Designing a minibinder against a Nocardiaceae acyl-CoA thioesterase domain-containing protein

The binder covers a broad surface of the target, where helices are flanked by strands and loops, and nonpolar side chains mix with charged groups and exposed backbone. The binder itself has 64 residues and three helices. All structures and binding outcomes here come from computational prediction, and none is measured.

Target sequence: MADAHIVQQNQVRARATAQFLIASAEPPGKIWRPTHDMPVPDARLDLADGSMPLFKSGAGEWTHSFTSGLNSHRKIVWNNIPPLVDGMPITAFERSAVVADFTNLVCNWGTAGVGYINTDVTMTLSRLPEGPELGLHAWDNVSANGIAVGTASLYDRTGPLGTCTITALSNARRQVDVAVAGEAQPATAGMI

Starting binder: MKLNKEYFLRLSEFFSSFSGDSDTVLAQLIAVSAAVLFSRASPEERKEITEEVEEFLEELRERR

Structure prediction before any mutation:
Amino acid sequence: MADAHIVQQNQVRARATAQFLIASAEPPGKIWRPTHDMPVPDARLDLADGSMPLFKSGAGEWTHSFTSGLNSHRKIVWNNIPPLVDGMPITAFERSAVVADFTNLVCNWGTAGVGYINTDVTMTLSRLPEGPELGLHAWDNVSANGIAVGTASLYDRTGPLGTCTITALSNARRQVDVAVAGEAQPATAGMI
Amino acid sequence: MKLNKEYFLRLSEFFSSFSGDSDTVLAQLIAVSAAVLFSRASPEERKEITEEVEEFLEELRERR
């Protein structure tokens, strides 16, 4: 178990914990596994200059455009995360952790933007990614009373590797204000 | 040892286009990244990285 805190002005602003499990032999037999499309971009995402993520909405094309995802289709984000600290190589675990924070985005990105703010992110992995590129594919979304619980599948070019979960709170007041302004000012949509 | 601030600034600008809560998302990314770095950095390196992250978060807050 590992713990960390980020402190500003003598107050804890962020907390993280990690649990590490020992690998062992797989059990015999077969179990149910989901069958679903896990698309990857045809061209490898070049990291040379810290590429921003690619997005896919439903059957749409991969794009860097946020406004292309302002719809109610299922979302995917695809990344190649650069080193987080100059002079230190990024690890597969670190890449996974950064991508896991996009779970709120892929789960709650709808026609009016992202109307929820996540309070927690949980990432659970059965294996580490085999390469630098990672996808996060929205899976479930259960929301009621201004509380959303979303899940996404973390995967690479060789298949799924874990699950990410978020808890998020509604920001509906801001969304209503944006929708009213957006009807009068197309540029207001760029706030998202 | 320096945090890759250019990447996090670009990410923060990207997310500022939705709901206006880019600071919260960036802070979570930095906190998760810092926690993971503790698993492979010496105690001295962890302290340096944590201080860099805390300074960067304060810089982002002051830009508001």

Each design makes substitutions in the best binder so far, called the current lead, and is compared with it. Residues belong to the binder unless identified as the target's.

1. What happens with Tyr7→Gln, Phe15→Trp, Phe18→Tyr and Asp21→Ser? The design ranks lower than the starting binder, which remains the current lead. In that binder, the three aromatic rings meet nonpolar target residues: Tyr7 lies against Met52, Ile81 and Pro82, Phe15 against Phe102 and Leu105, and Phe18 against Phe66. The variant cannot be placed reliably, so its contacts offer no explanation.

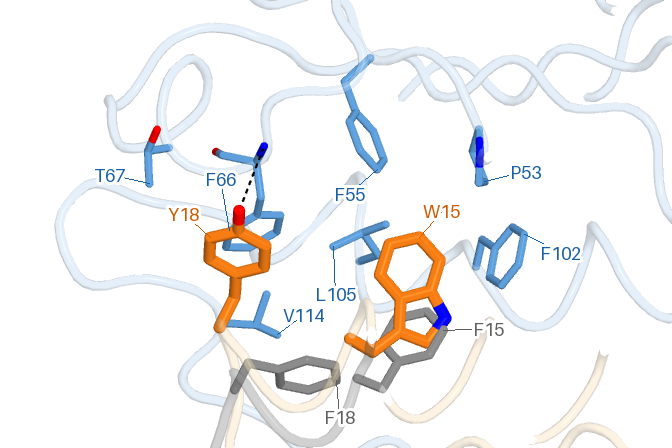
Phe18→Tyr and Phe15→Trp are shown with target Phe66, Phe102 and Leu105, with old side chains gray, new ones orange and target residues blue. Only one of the repeated predictions is pictured each time, with dashes for its possible hydrogen bonds; the text goes by what most predictions agree on, which may be fewer bonds.

2. How do Glu13→Asp, Ser17→Glu, Phe18→Ile and Val25→Leu fare? The ranking is essentially unchanged, and the current lead stays. Ile18 leaves target Phe66 for Trp109 and Val114, forming a backbone hydrogen bond with the latter. Glu17 takes up target Phe66, Leu25 reaches target Ile117, and position 13 still has no lasting contact. Losses elsewhere, including Gln28's hydrogen bond to target Asn118, may cancel these gains.

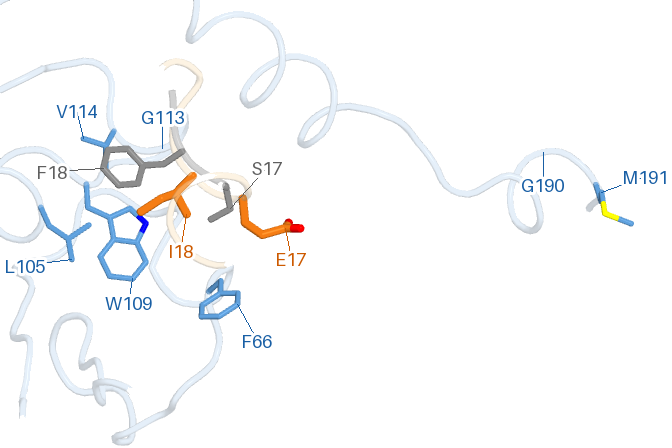
Phe18→Ile and Ser17→Glu appear with target Phe66, Trp109 and Val114.

3. What follows from Phe14→Leu and Arg40→Gln? The modelled interface deteriorates. In the current lead, Phe14 rests on target Phe55, while Arg40 forms a salt bridge with target Glu94 and a hydrogen bond to the backbone of target Pro89. Leucine lacks the ring and glutamine the charge. Either could matter, but the variant's placement is too uncertain to tell.

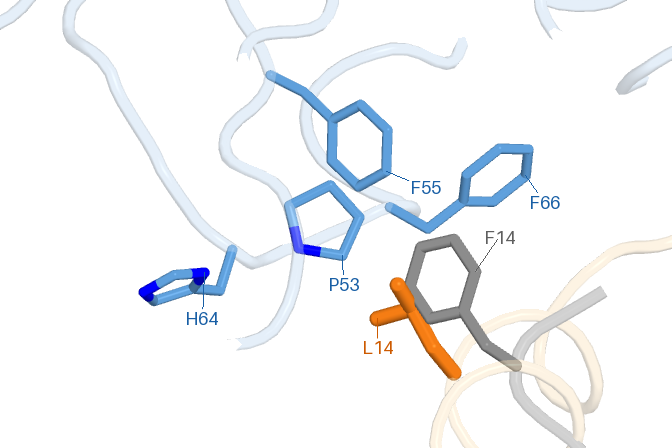
Phe14→Leu is drawn beside target Pro53, Phe55 and Phe66.

4. What do Gln28→Asn, Ser33→Ala, Ala35→Phe and Val36→Ala do to the second helix? Predicted affinity is higher, and this becomes the current lead. Phe35 spreads over the target strand at Ala14, Arg15 and Ala16, where alanine reached only Ala16. Ala33 meets target Leu84, Ala36 keeps target Phe93 and Glu94, and position 28 loses its hydrogen bond. The binder shifts, giving up some first-helix contacts. A closer fit of the second helix is plausible, though no single substitution can claim the gain.

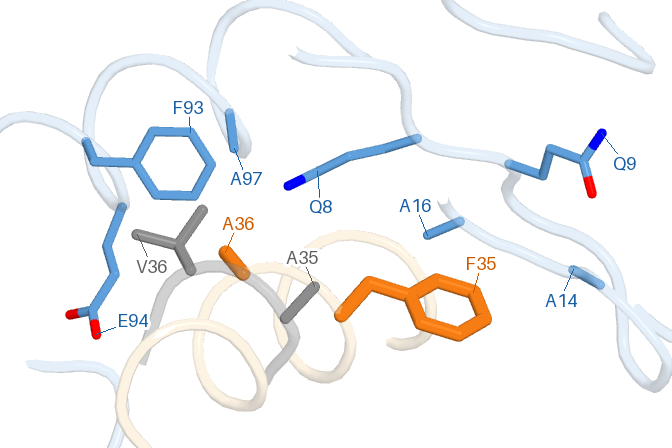
Ala35→Phe and Val36→Ala are shown with target Ala14, Ala16, Phe93 and Glu94.

5. How does the binder's opening loop respond to Lys2→His and Asn4→Phe? The design scores below the current lead. His2 retains the backbone hydrogen bond to target Asp86. Phe4 lies along target Pro82, Pro83 and Leu84, but cannot make asparagine's hydrogen bond to the Pro83 backbone. That polar link may be worth more than the added packing.

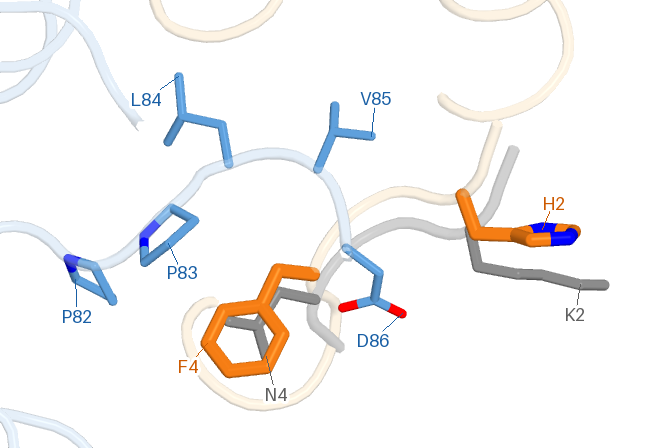
Asn4→Phe and Lys2→His appear along the target loop from Pro82 to Asp86.

6. What does Phe18→Lys do on its own? It is predicted to destabilize the complex. Phenylalanine touches target Phe66 and Leu105, whereas lysine keeps only Phe66 and leaves Leu105 to the binder's Phe15. A charged side chain is probably a poor match for this nonpolar patch.

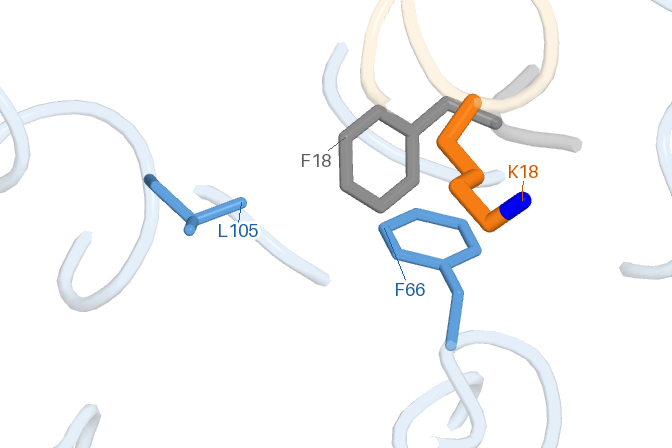
Phe18→Lys is drawn with target Phe66 and Leu105.

7. Where do Phe14→His, Phe35→Tyr and Arg40→Tyr leave the design? It ranks far lower, with no dependable binding position. Histidine puts a polar ring where Phe14 meets target Met52 and Phe55, Tyr35 adds a hydroxyl to the ring lying on the target strand, and Tyr40 cannot form the salt bridge to target Glu94. As in design 3, positions 14 and 40 change together, so their effects remain entangled.

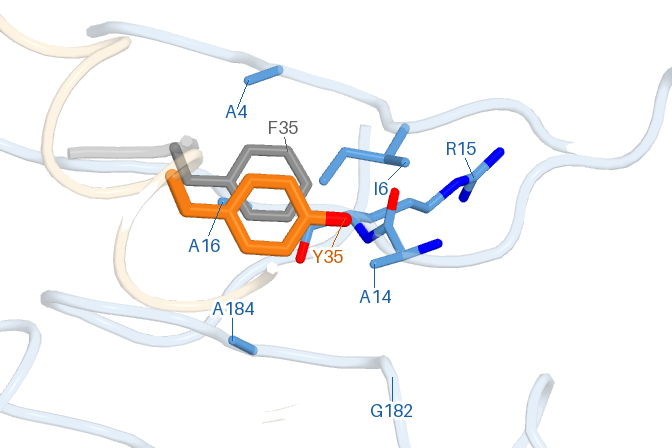
Phe35→Tyr is shown beside target Ile6, Ala14, Arg15 and Ala16.

8. What is the effect of Tyr7→Leu, Phe18→Met, Val32→Phe and Ala36→Tyr? Predicted affinity is much lower. Two rings leave the first helix, and two arrive on the second, where Val32 sits against target Ala97 and Asp101, and Ala36 against target Phe93 and Glu94. Crowding there is a reasonable guess, but the model finds no convincing arrangement in which to check it.

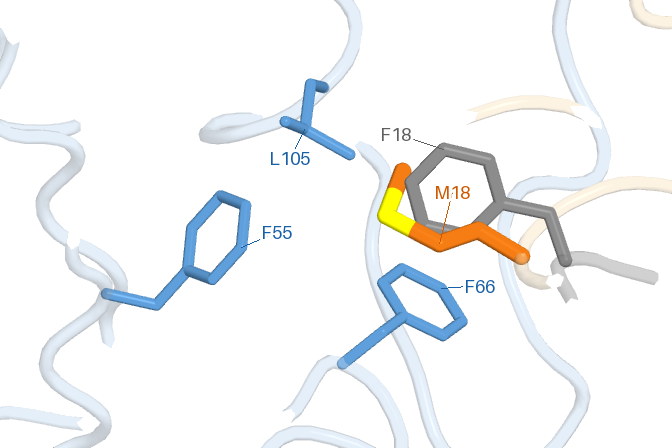
Phe18→Met, overlaid on the earlier design's pose, appears with target Phe55, Phe66 and Leu105.

9. What changes with Tyr7→Trp alone? The modelled interface improves, giving a new current lead. Tyrosine touches target Gly50, Met52 and Pro82. As the binder shifts, tryptophan keeps Pro82 and reaches target Ile81 and Val98. Its larger ring system appears to fill this nonpolar recess more completely.

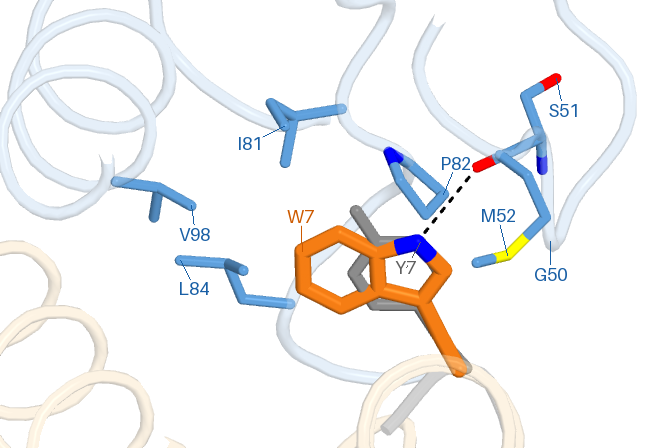
Tyr7→Trp is drawn among target Gly50, Met52, Ile81, Pro82 and Val98.

10. How do Glu6→Lys, Phe18→Ile and Ala31→Asp compare with the current lead? They score above it and are carried forward. Asp31 forms a salt bridge with target Arg13 and touches target Ile6, where alanine hardly reached the surface. Ile18 trades target Phe66 and Leu105 for Trp109, keeps Val114, and adds a backbone hydrogen bond to target Gln175. Phe14 now covers target Leu105 and Trp109, while Lys6 has no steady partner in this model. Both the charge pair and the repacking may contribute.

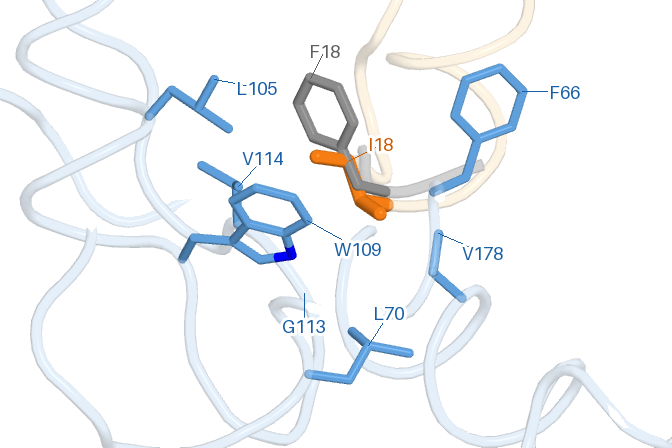
Phe18→Ile is shown with target Phe66, Leu105, Trp109 and Val114.

11. What comes of Asp21→Leu and Ala34→Ile? The modelled interface deteriorates sharply. Ile34 reaches target Ile6, which alanine only grazes. Leu21 lies against target Ile117, Asn171 and Arg174 but forfeits aspartate's salt bridge to Arg174, and Ile18 and Gly20 lose their backbone hydrogen bonds to target Arg174 and Gln175. Extra nonpolar contact seems a poor exchange for this polar network.

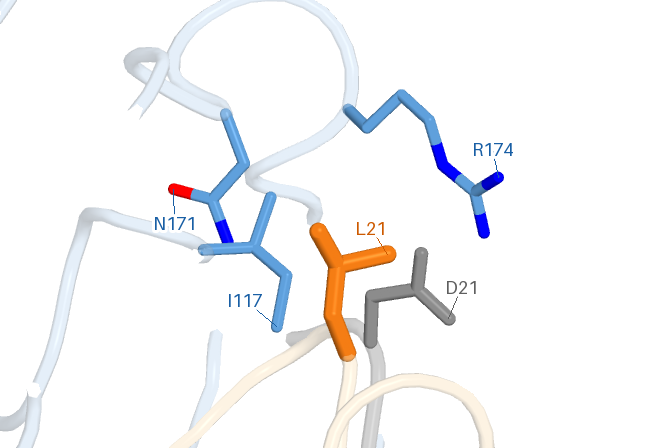
Asp21→Leu appears beside target Ile117, Asn171 and Arg174.

12. What about Leu11→Met and Val25→Met? The pair is predicted to stabilize the complex and gives the next current lead. Met11 keeps target Met52 and adds target Phe102, which Phe15 releases. Met25 settles on target Ile117, which valine only brushes. Methionine's long, flexible side chain may reach surfaces that the branched residues miss, although the two effects are not separated.

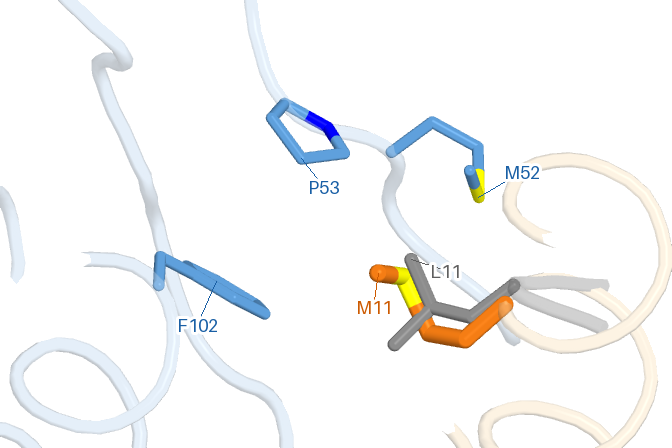
Leu11→Met is drawn with target Met52, Pro53 and Phe102.

13. What does Ala34→Ile do by itself? Predicted affinity is lower. Isoleucine again gains target Ile6, but Met25 loses target Ile117 and Ser39 loses target Phe93. The added bulk may nudge the second helix out of its preferred position. It could also account for part of the decline in design 11.

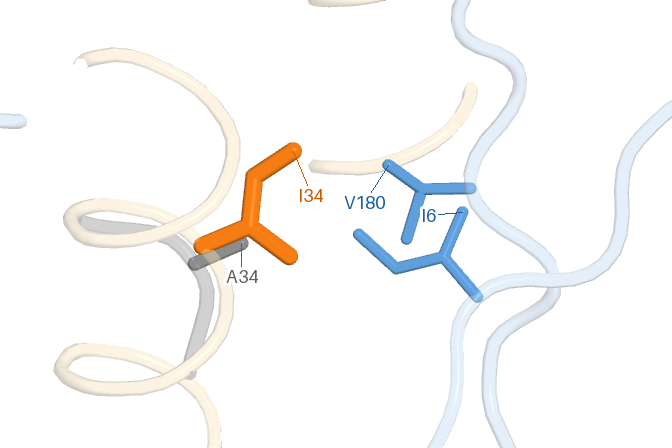
Ala34→Ile is shown with target Ile6 and Val180.

14. How does Phe38→Thr, further along that helix, turn out? It ranks below the current lead. Phenylalanine rests on target Ile6, whereas the small, polar threonine only skims target Ala4. Met25 also slips off target Ile117. The ring probably supplies useful cover for the target strand.

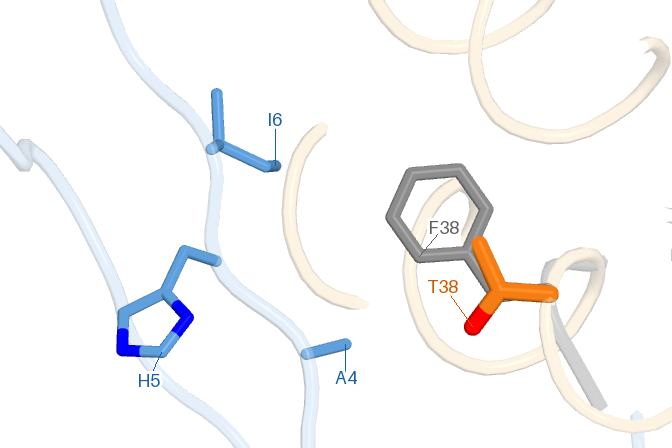
Phe38→Thr appears beside target Ala4, His5 and Ile6.

15. What results from Ala27→Arg, Leu37→Val and Ser39→Pro? Together they are predicted to destabilize the complex. Val37 keeps target Leu84 and Val85 and adds Met88 and Glu94. However, Arg27 brings a positive charge close to target Arg13, where alanine had no steady contact, and Pro39 loses serine's contact with target Phe93. Charge repulsion and proline's tendency to disrupt helices are both plausible causes.

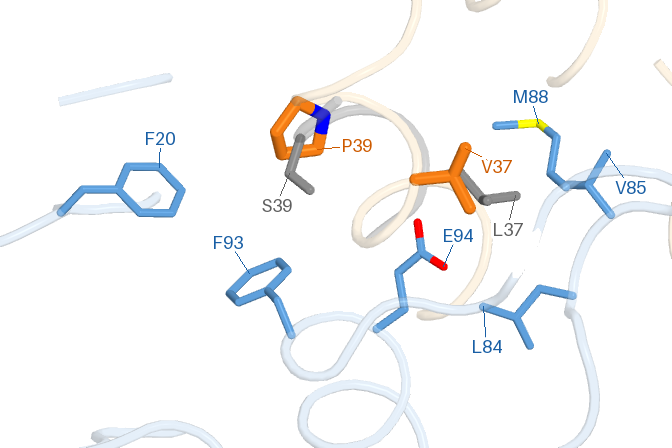
Leu37→Val and Ser39→Pro are drawn with target Leu84, Val85, Met88, Phe93 and Glu94.

16. What happens when Thr24→Glu accompanies Ala34→Ile? The design scores below the current lead. Glu24 touches target Ile117 as threonine does, Ile34 meets target Ile6, and Ser19 and Asn28 gain hydrogen bonds to the target. These contacts do not explain the decline, but Ile34 is unfavorable alone, so Glu24 need not be responsible.

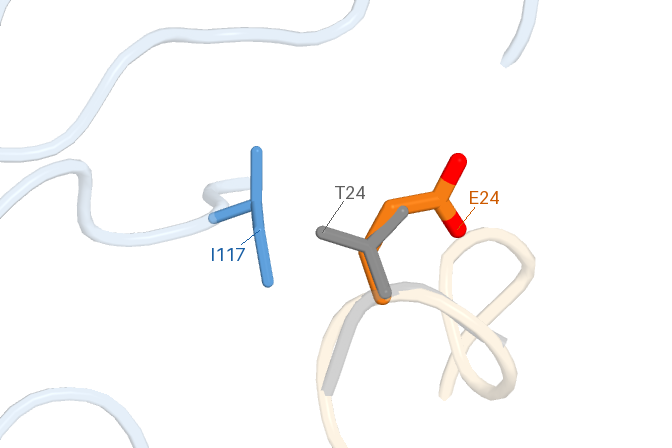
Thr24→Glu is shown against target Ile117.

17. How do Trp7→Tyr, Ser17→Glu, Thr24→Ser and Ala36→Ile perform? The design ranks much lower. In the current lead, Trp7 touches target Gly50, Ile81, Pro82 and Val98 and forms a hydrogen bond to the backbone of target Ser51; tyrosine keeps only Pro82. Positions 17 and 24 retain their partners. Ile36 adds target Leu84, while nearby Ser39 and Arg40 lose packing. Design 9 points to the missing tryptophan as one cause, and bulk at position 36 may be another.

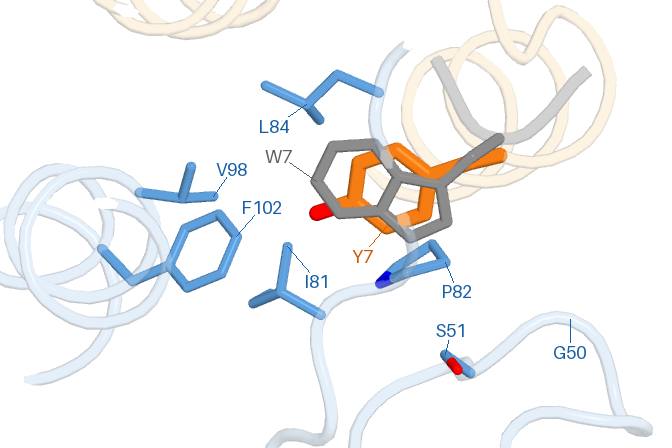
Trp7→Tyr appears among target Gly50, Ser51, Ile81, Pro82 and Val98.

18. What do Asp21→Ser and Phe35→Tyr bring? Predicted affinity is about the same, and the current lead stays. Tyr35 preserves the ring's packing and adds hydrogen bonds to the backbone of target Ile6, Ala14 and Arg15. Ser21 exchanges the salt bridge to target Arg174 for a hydrogen bond to target Asn171. Gains and losses may balance, and Tyr35 now seems a less likely cause of the fall in design 7.

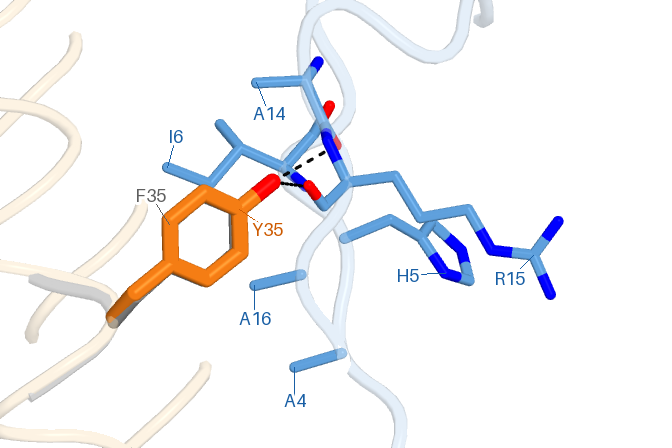
Phe35→Tyr is drawn with target Ala4 to Ile6 and Ala14 to Ala16.

The best binder overall is design 12, which also carries the substitutions from designs 4, 9 and 10. It ranks far above the starting binder, and its interface is predicted with confidence.

Final binder: MKLNKKWFLRMSEFFSSISGDSDTMLANLIDVAAFALFSRASPEERKEITEEVEEFLEELRERR

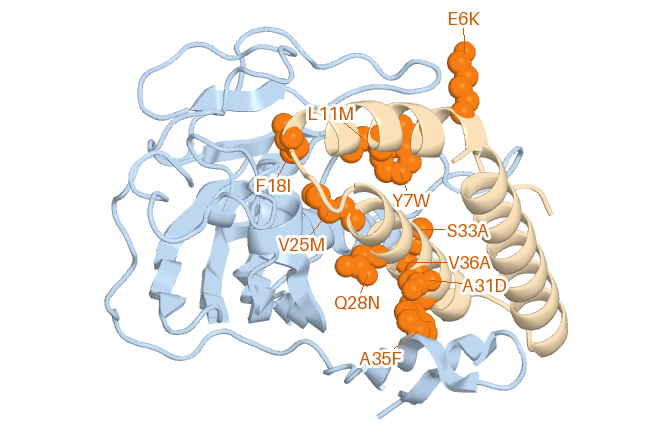
The final complex shows the target in pale blue and the binder in pale orange, with side chains that differ from the start as orange spheres.

The predictions favor nonpolar packing along the first two helices. On the first, the clearest preference is for tryptophan at position 7, against target Ile81, Pro82 and Val98. The best design adds Met11 against target Phe102, Phe14 across target Phe55, Phe66, Leu105 and Trp109, and a nonpolar residue at 18, where lysine is disfavored. On the second helix, they favor a ring at 35, phenylalanine or tyrosine, on the target's strands, and Phe38 against target Ile6. Met25 covers target Ile117, and alanines occupy 33, 34 and 36.

Polar partners surround this packing: Asn4 for the backbone of target Pro83, Asp21 for target Arg174 (or serine for target Asn171), Asp31 for target Arg13, and Arg40 for target Glu94. These preferences, like those at 11, 14, 25, 33, 35 and 36, rest on combined substitutions and are less certain. The predictions argue directly against isoleucine at 34 and threonine at 38. More tentatively, they discourage bulk at 32 and 36, nonpolar residues at 4 and 21, a positive charge near target Arg13, and proline within the second helix.